# Reading a minibinder's interface with a tail fiber assembly protein

The surface covered by this binder belongs to a tail fiber assembly protein from Enterobacteriaceae, possibly a single domain of it. It consists of short strands bearing aromatic residues, neighboring helical turns and the loops between them. A helical minibinder of 64 residues lies across it. All structures and binding outcomes here are computed predictions, not measurements.

Target sequence: MNKYSYSPSENAFYAVALKNQYELSDTWPADALDVSDDISTEYMAEPPLGKVRVSGSDGYPAWADKPEPTHDELVAAADAEKQDRIDQANEYMNSKQWPGKAAMGRLKDNEKAQYNAWLDYLDELEAVDTSTAPDITWPTPPAA

Starting binder: SNMSLEEEAKIILEAFKTFMKEKMGAGDEIFDMEDHKVPKMLNEHMKSPEGSEFVRDFEAIKAQ

Each variant carries one or two swaps in the binder and is compared with the baseline, the best design so far.

## The target's Q21 and the loop beside it

The first swap is D35->E, in binder helix 3, where the aspartate only grazes target Q21. Predicted binding is preserved. The glutamate finds no lasting partner, and binder N43 loses its hydrogen bond to target Y22. Position 35 seems to contribute little, and the start remains the baseline.

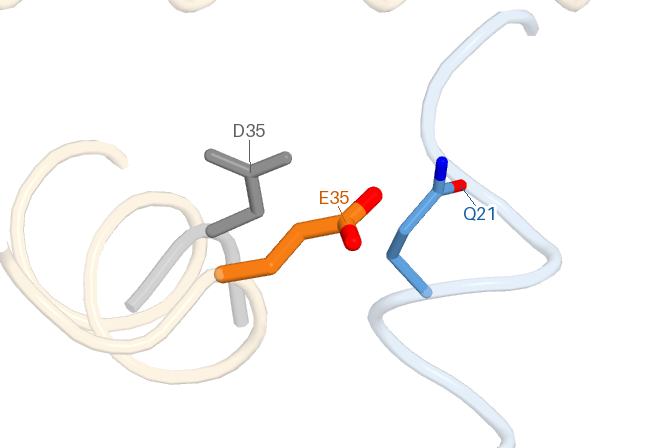
D35->E near target Q21, with the old side chain gray, the new one orange and target residues blue. In every panel, a dashed line is a polar contact in that particular model; the text counts only contacts that most of the models share.

Next come E8->D and H36->F. Binder E8 rests on target A17, while H36 brushes target Q21 and S25. The sequence containing both is predicted to bind more loosely. It has no reliable placement on the target, and neither swap can be blamed alone.

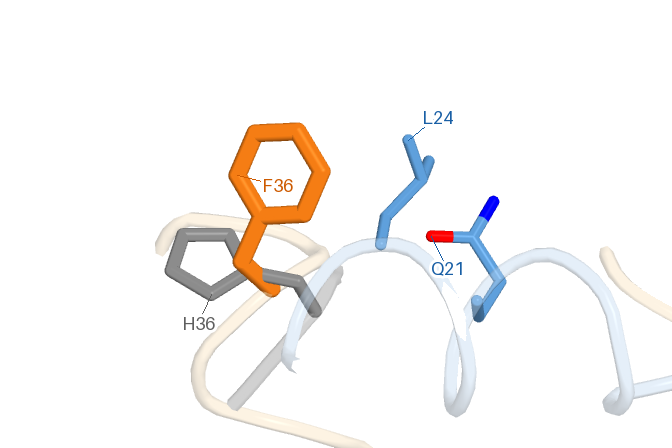
H36->F beside target Q21 and L24.

Another variant pairs A9->I with N43->D. Binder A9 lies against target A17; N43 contacts target Y14 and Y22 and hydrogen-bonds to Y22 and the F13 backbone. As modeled, the pair appears to impair binding. The complex is uncertain, and added bulk, added charge or both could be responsible.

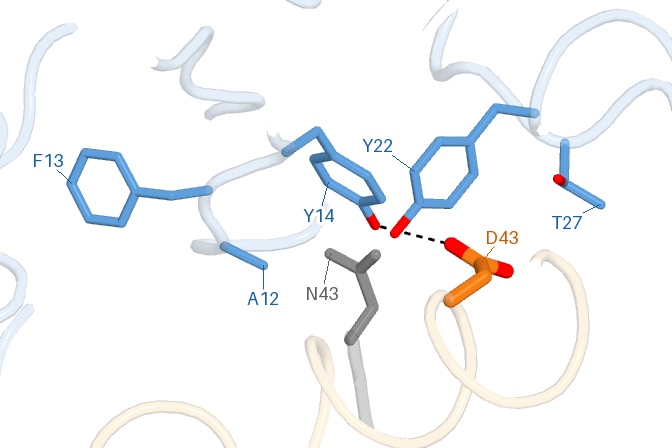
N43->D among target A12, F13, Y14, Y22 and T27.

Consider A9->V alone, again at the contact with target A17. Relative to the baseline, predicted affinity is lowered. No dependable arrangement emerges, but valine and isoleucine are both bulkier than alanine and less favorable in a helix, so this position may need a small residue.

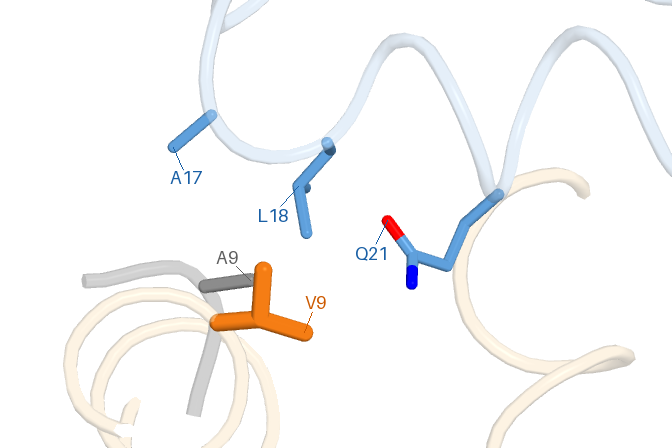
A9->V with target A17, L18 and Q21.

## Binder helices 1 and 4

S52->R and E59->V both alter helix 4, where S52 sits against target E46 and E59 just reaches target Y4. Together they leave a weaker binder in the prediction. Arginine might seem a natural partner for E46, but there is no trustworthy structure to show what either swap does.

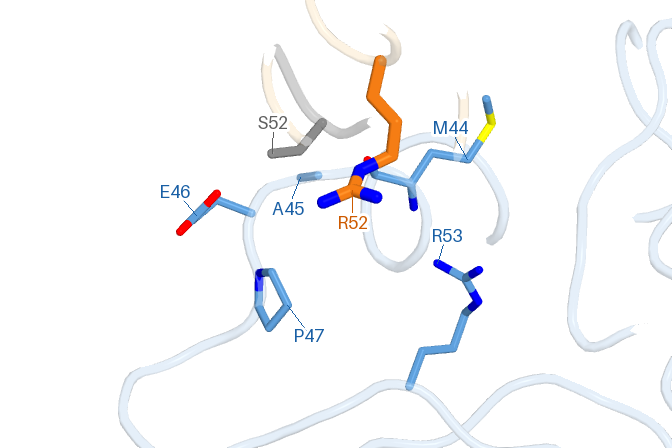
S52->R with target M44, A45, E46, P47 and R53.

In mutant L13->F, a ring replaces the helix 1 leucine that meets target L18. Computed binding is diminished. The binder's position is unresolved; possibly the larger, stiffer side chain fits poorly against L18.

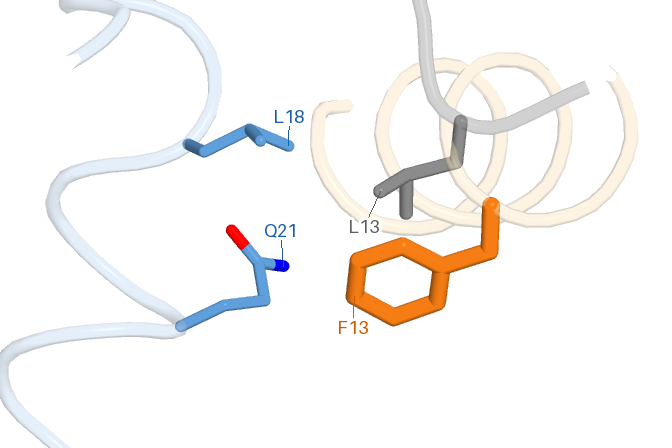
L13->F near target L18 and Q21.

E8->P replaces the glutamate lying on target A17. This sequence is expected to bind more loosely, and it settles into no convincing complex. Proline lacks the amide hydrogen used in helical hydrogen bonds, so it may distort helix 1.

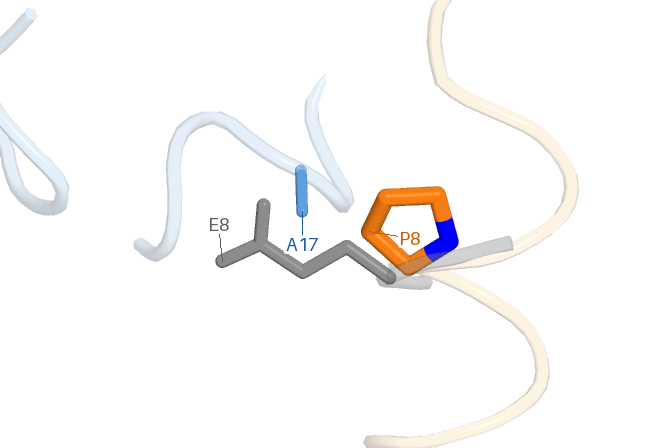
E8->P next to target A17.

What is modeled next is S52->W, at the serine touching target E46, and it appears to enhance binding greatly. The tryptophan lies against both E46 and P47 of the target. Elsewhere, binder I12 meets target L18, and H36 gains backbone hydrogen bonds to target Q21 and S25, although the salt bridges from binder K47 to target E10 and binder R56 to target E46 disappear. Aromatic rings stack well on proline, which plausibly anchors this end and helps seat the rest. This variant becomes the baseline.

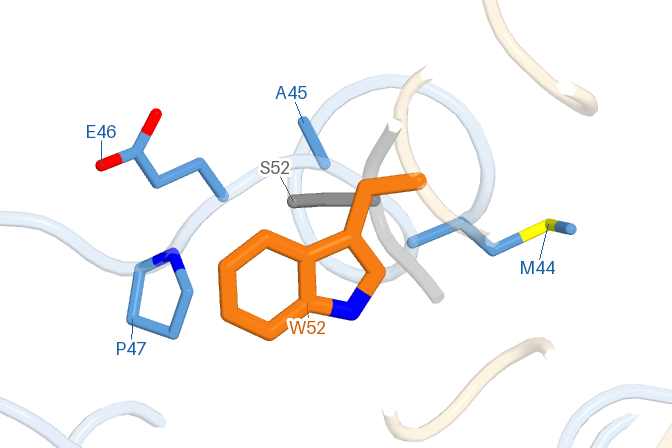
S52->W with target M44, A45, E46 and P47.

## The target's strands and their neighbors

Consider M46->N, which replaces a helix 3 methionine resting on target F13. Predicted affinity falls far below the baseline. Asparagine only skims target F13, M44 and R53, and helix 3 loses other contacts, including the bond from N43 to the target F13 backbone. A short polar group probably cannot fill the nonpolar space that methionine occupies.

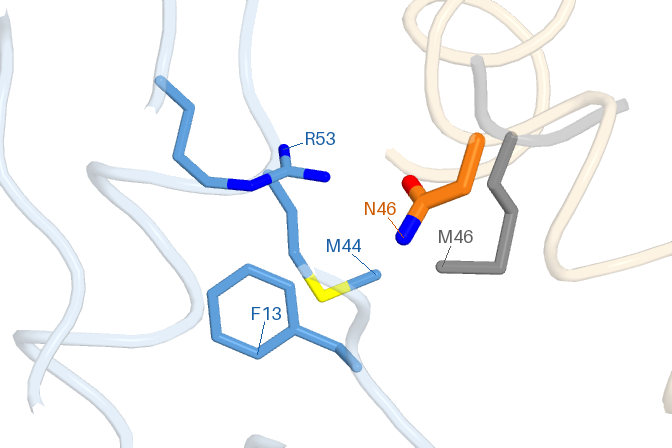
M46->N among target F13, M44 and R53.

F58->L changes a helix 4 residue with no persistent target contact. It leaves the design a stronger predicted binder. Leucine lightly touches target Y4, binder E59 stops packing on that ring, and binder K47 gains a hydrogen bond to the target E10 backbone. These small shifts do not clearly explain the gain. L58 joins W52 in the baseline.

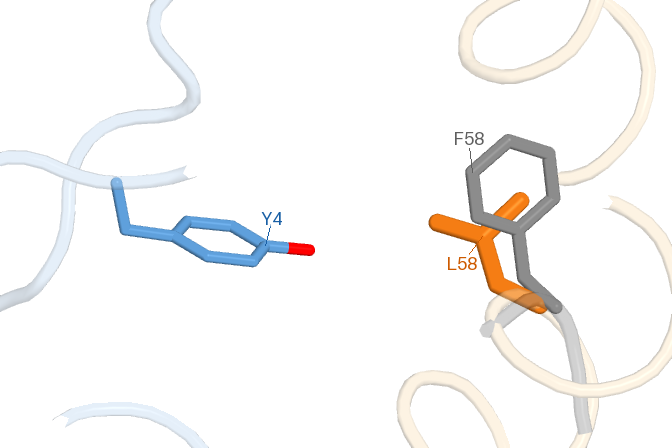
F58->L near target Y4.

Mutant N43->A removes the amide that lies against target Y14 and Y22 and bonds to Y22 and the F13 backbone. Modeled binding is preserved, and the baseline stays. Alanine hardly reaches the tyrosines and binder H36 loses its backbone bonds, while binder K40 meets target T27 and K47 regains its salt bridge with target E10. The asparagine's hydrogen bonds appear dispensable, or else are compensated.

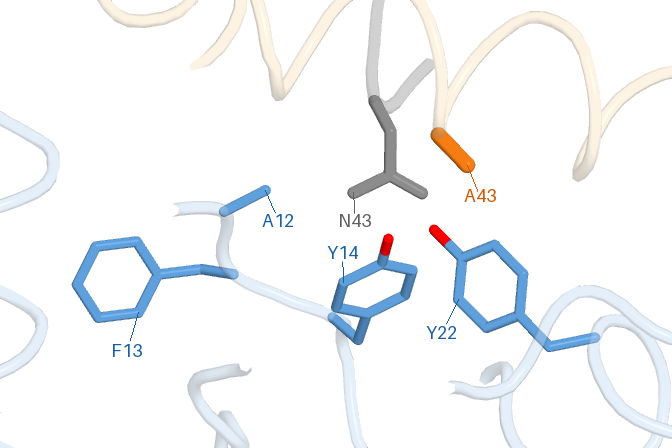
N43->A with target A12, F13, Y14 and Y22.

N43->D alters the same contact with target F13, Y14 and Y22. The sequence containing it is predicted to bind more loosely. Aspartate touches and hydrogen-bonds to Y14 but gives up the other two. Since alanine is tolerated, the likelier cost is a partly buried negative charge, rather than the missing amide.

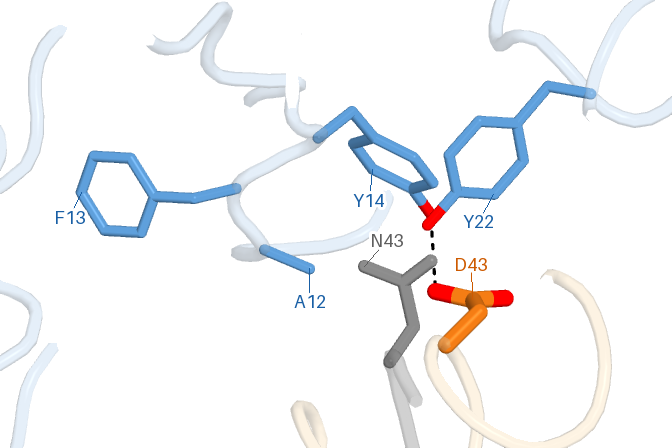
N43->D with target A12, F13, Y14 and Y22.

H36->S removes a ring that lies across target Q21, L24 and S25. In the model, it appears to leave binding unaffected, and it is not carried forward. Serine loses the packing but keeps the backbone hydrogen bonds to Q21 and S25, suggesting that the ring adds little.

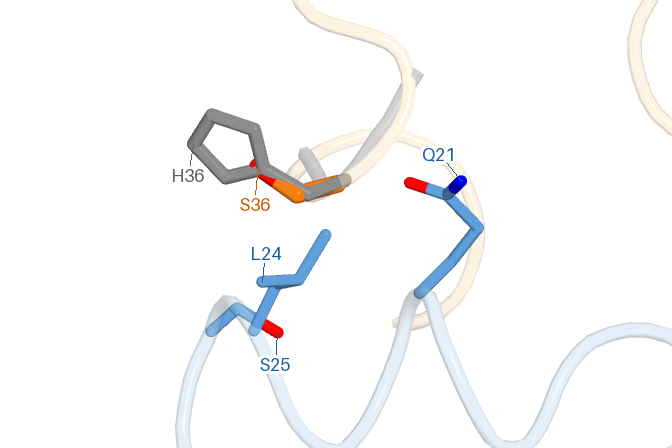
H36->S beside target Q21, L24 and S25.

Consider L42->A with E59->H. Binder L42 grazes target L18, while E59 forms a salt bridge with target K3 and a hydrogen bond to target Y4. Computed affinity is sharply lowered, and no credible docking remains. Losing leucine could loosen the binder's own core, and losing glutamate removes a charge pair, but the effects cannot be separated.

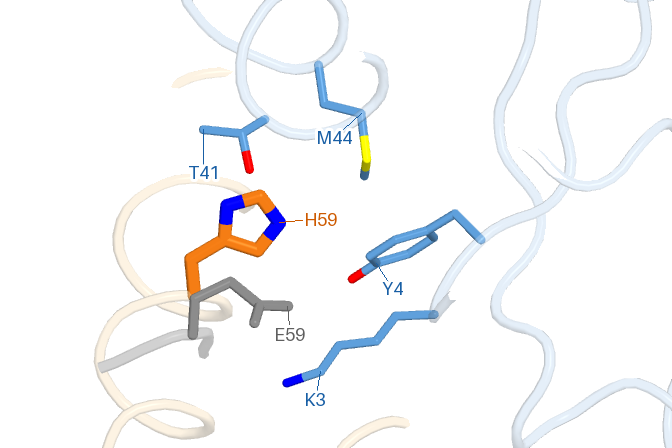
E59->H with target K3, Y4, T41 and M44.

L5->Y and M46->F put rings where binder L5 meets target A17 and M46 meets target F13. They leave a far weaker binder in the prediction. Y5 covers target V16 and A17, whereas F46 lies on target M44 instead of F13. Helix 3 loses the same neighboring contacts as with M46->N, which casts suspicion on position 46 without clearing the tyrosine.

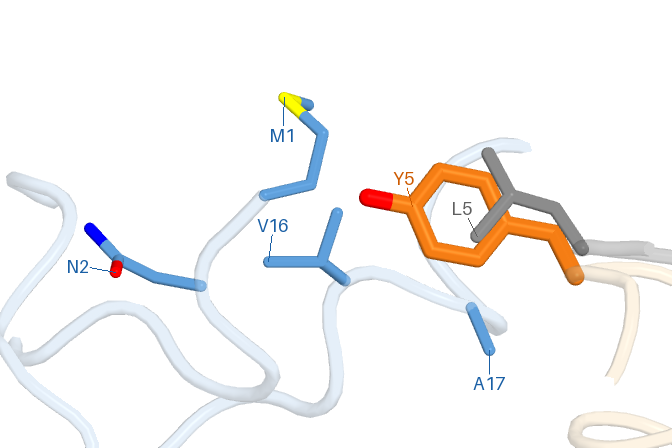
L5->Y with target M1, N2, V16 and A17.

## The target surface from L18 to S25

The next mutant combines P39->A and N43->A. Binder P39 rests on target L18 and Y22, and N43 engages target F13, Y14 and Y22. Predicted binding is enhanced. Both alanines touch target Y22, and A39 also meets Q21. Binder A9, D35 and K40 gain packing on target L18, Q21 and S25, respectively, while some polar links go, including the salt bridge from E59 to target K3.

Because N43->A alone is neutral, the gain points to P39->A, by itself or in cooperation with it. Small, helix-favoring residues may let helix 3 settle more snugly. Both swaps enter the baseline.

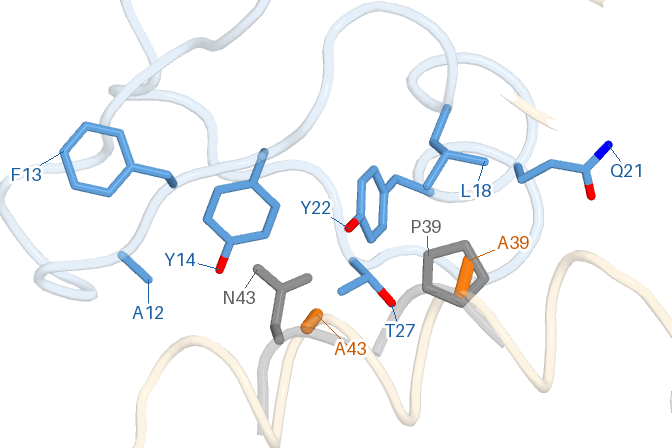
P39->A and N43->A amid target residues including F13, Y14, L18, Q21 and Y22.

E22->K comes with H36->E. Binder E22 has no regular target partner; H36 lies on target Q21, L24 and S25, with a backbone bond to Q21. This sequence is expected to bind about as tightly as the baseline, which stands. K22 likewise finds no partner, and E36 still touches Q21 and L24 while its backbone bond moves to S25. Position 36 again looks permissive.

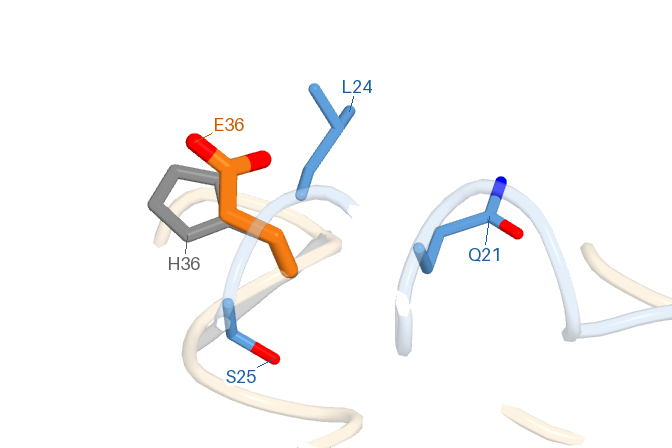
H36->E beside target Q21, L24 and S25.

L13->T shortens a binder side chain that contacts target L18. As modeled, it appears to leave binding unaffected and is not kept. Threonine scarcely reaches L18, and binder A9 loses its contact there too. Position 13 seems to accept a smaller residue more readily than a larger one.

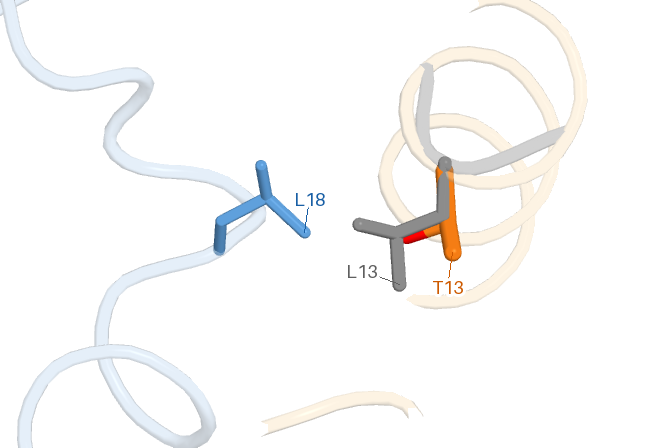
L13->T next to target L18.

## The whole interface

The best design carries P39->A, N43->A, S52->W and F58->L. It is predicted to bind far better than the start, with a confidently modeled interface.

Final binder: SNMSLEEEAKIILEAFKTFMKEKMGAGDEIFDMEDHKVAKMLAEHMKSPEGWEFVRDLEAIKAQ

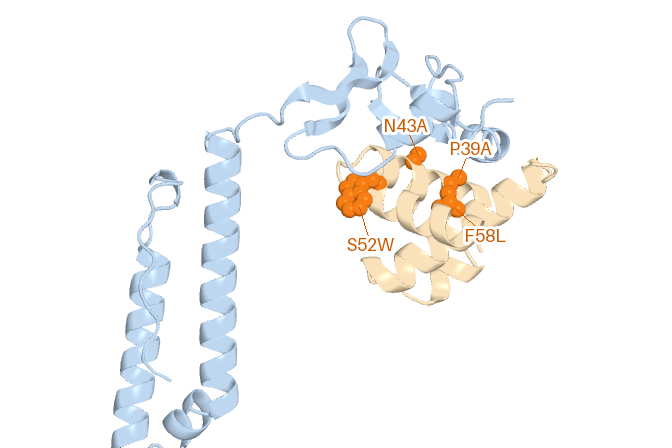
The final complex, with the target pale blue, the binder pale orange and side chains that differ from the start as orange spheres.

The predictions favor tryptophan at binder position 52, spread over the target loop from A45 to P47. They also favor keeping methionine at 46, although it is not among the final complex's steady contacts, and leucine over phenylalanine at 58. Opposite target Y22, they prefer alanines at 39 and 43 together. Helix 1 covers target A17 and L18 through positions 5, 8, 9, 12 and 13, doing best with a small residue at 9. Position 35 accepts either acidic residue, and 36 accepts histidine, serine or glutamate.

The predictions disfavor proline at 8, beta-branching at 9, phenylalanine at 13, aspartate at 43, asparagine and possibly phenylalanine at 46, and replacing L42 and E59 together. Overall, they reward well-fitted packing more consistently than any single salt bridge or hydrogen bond.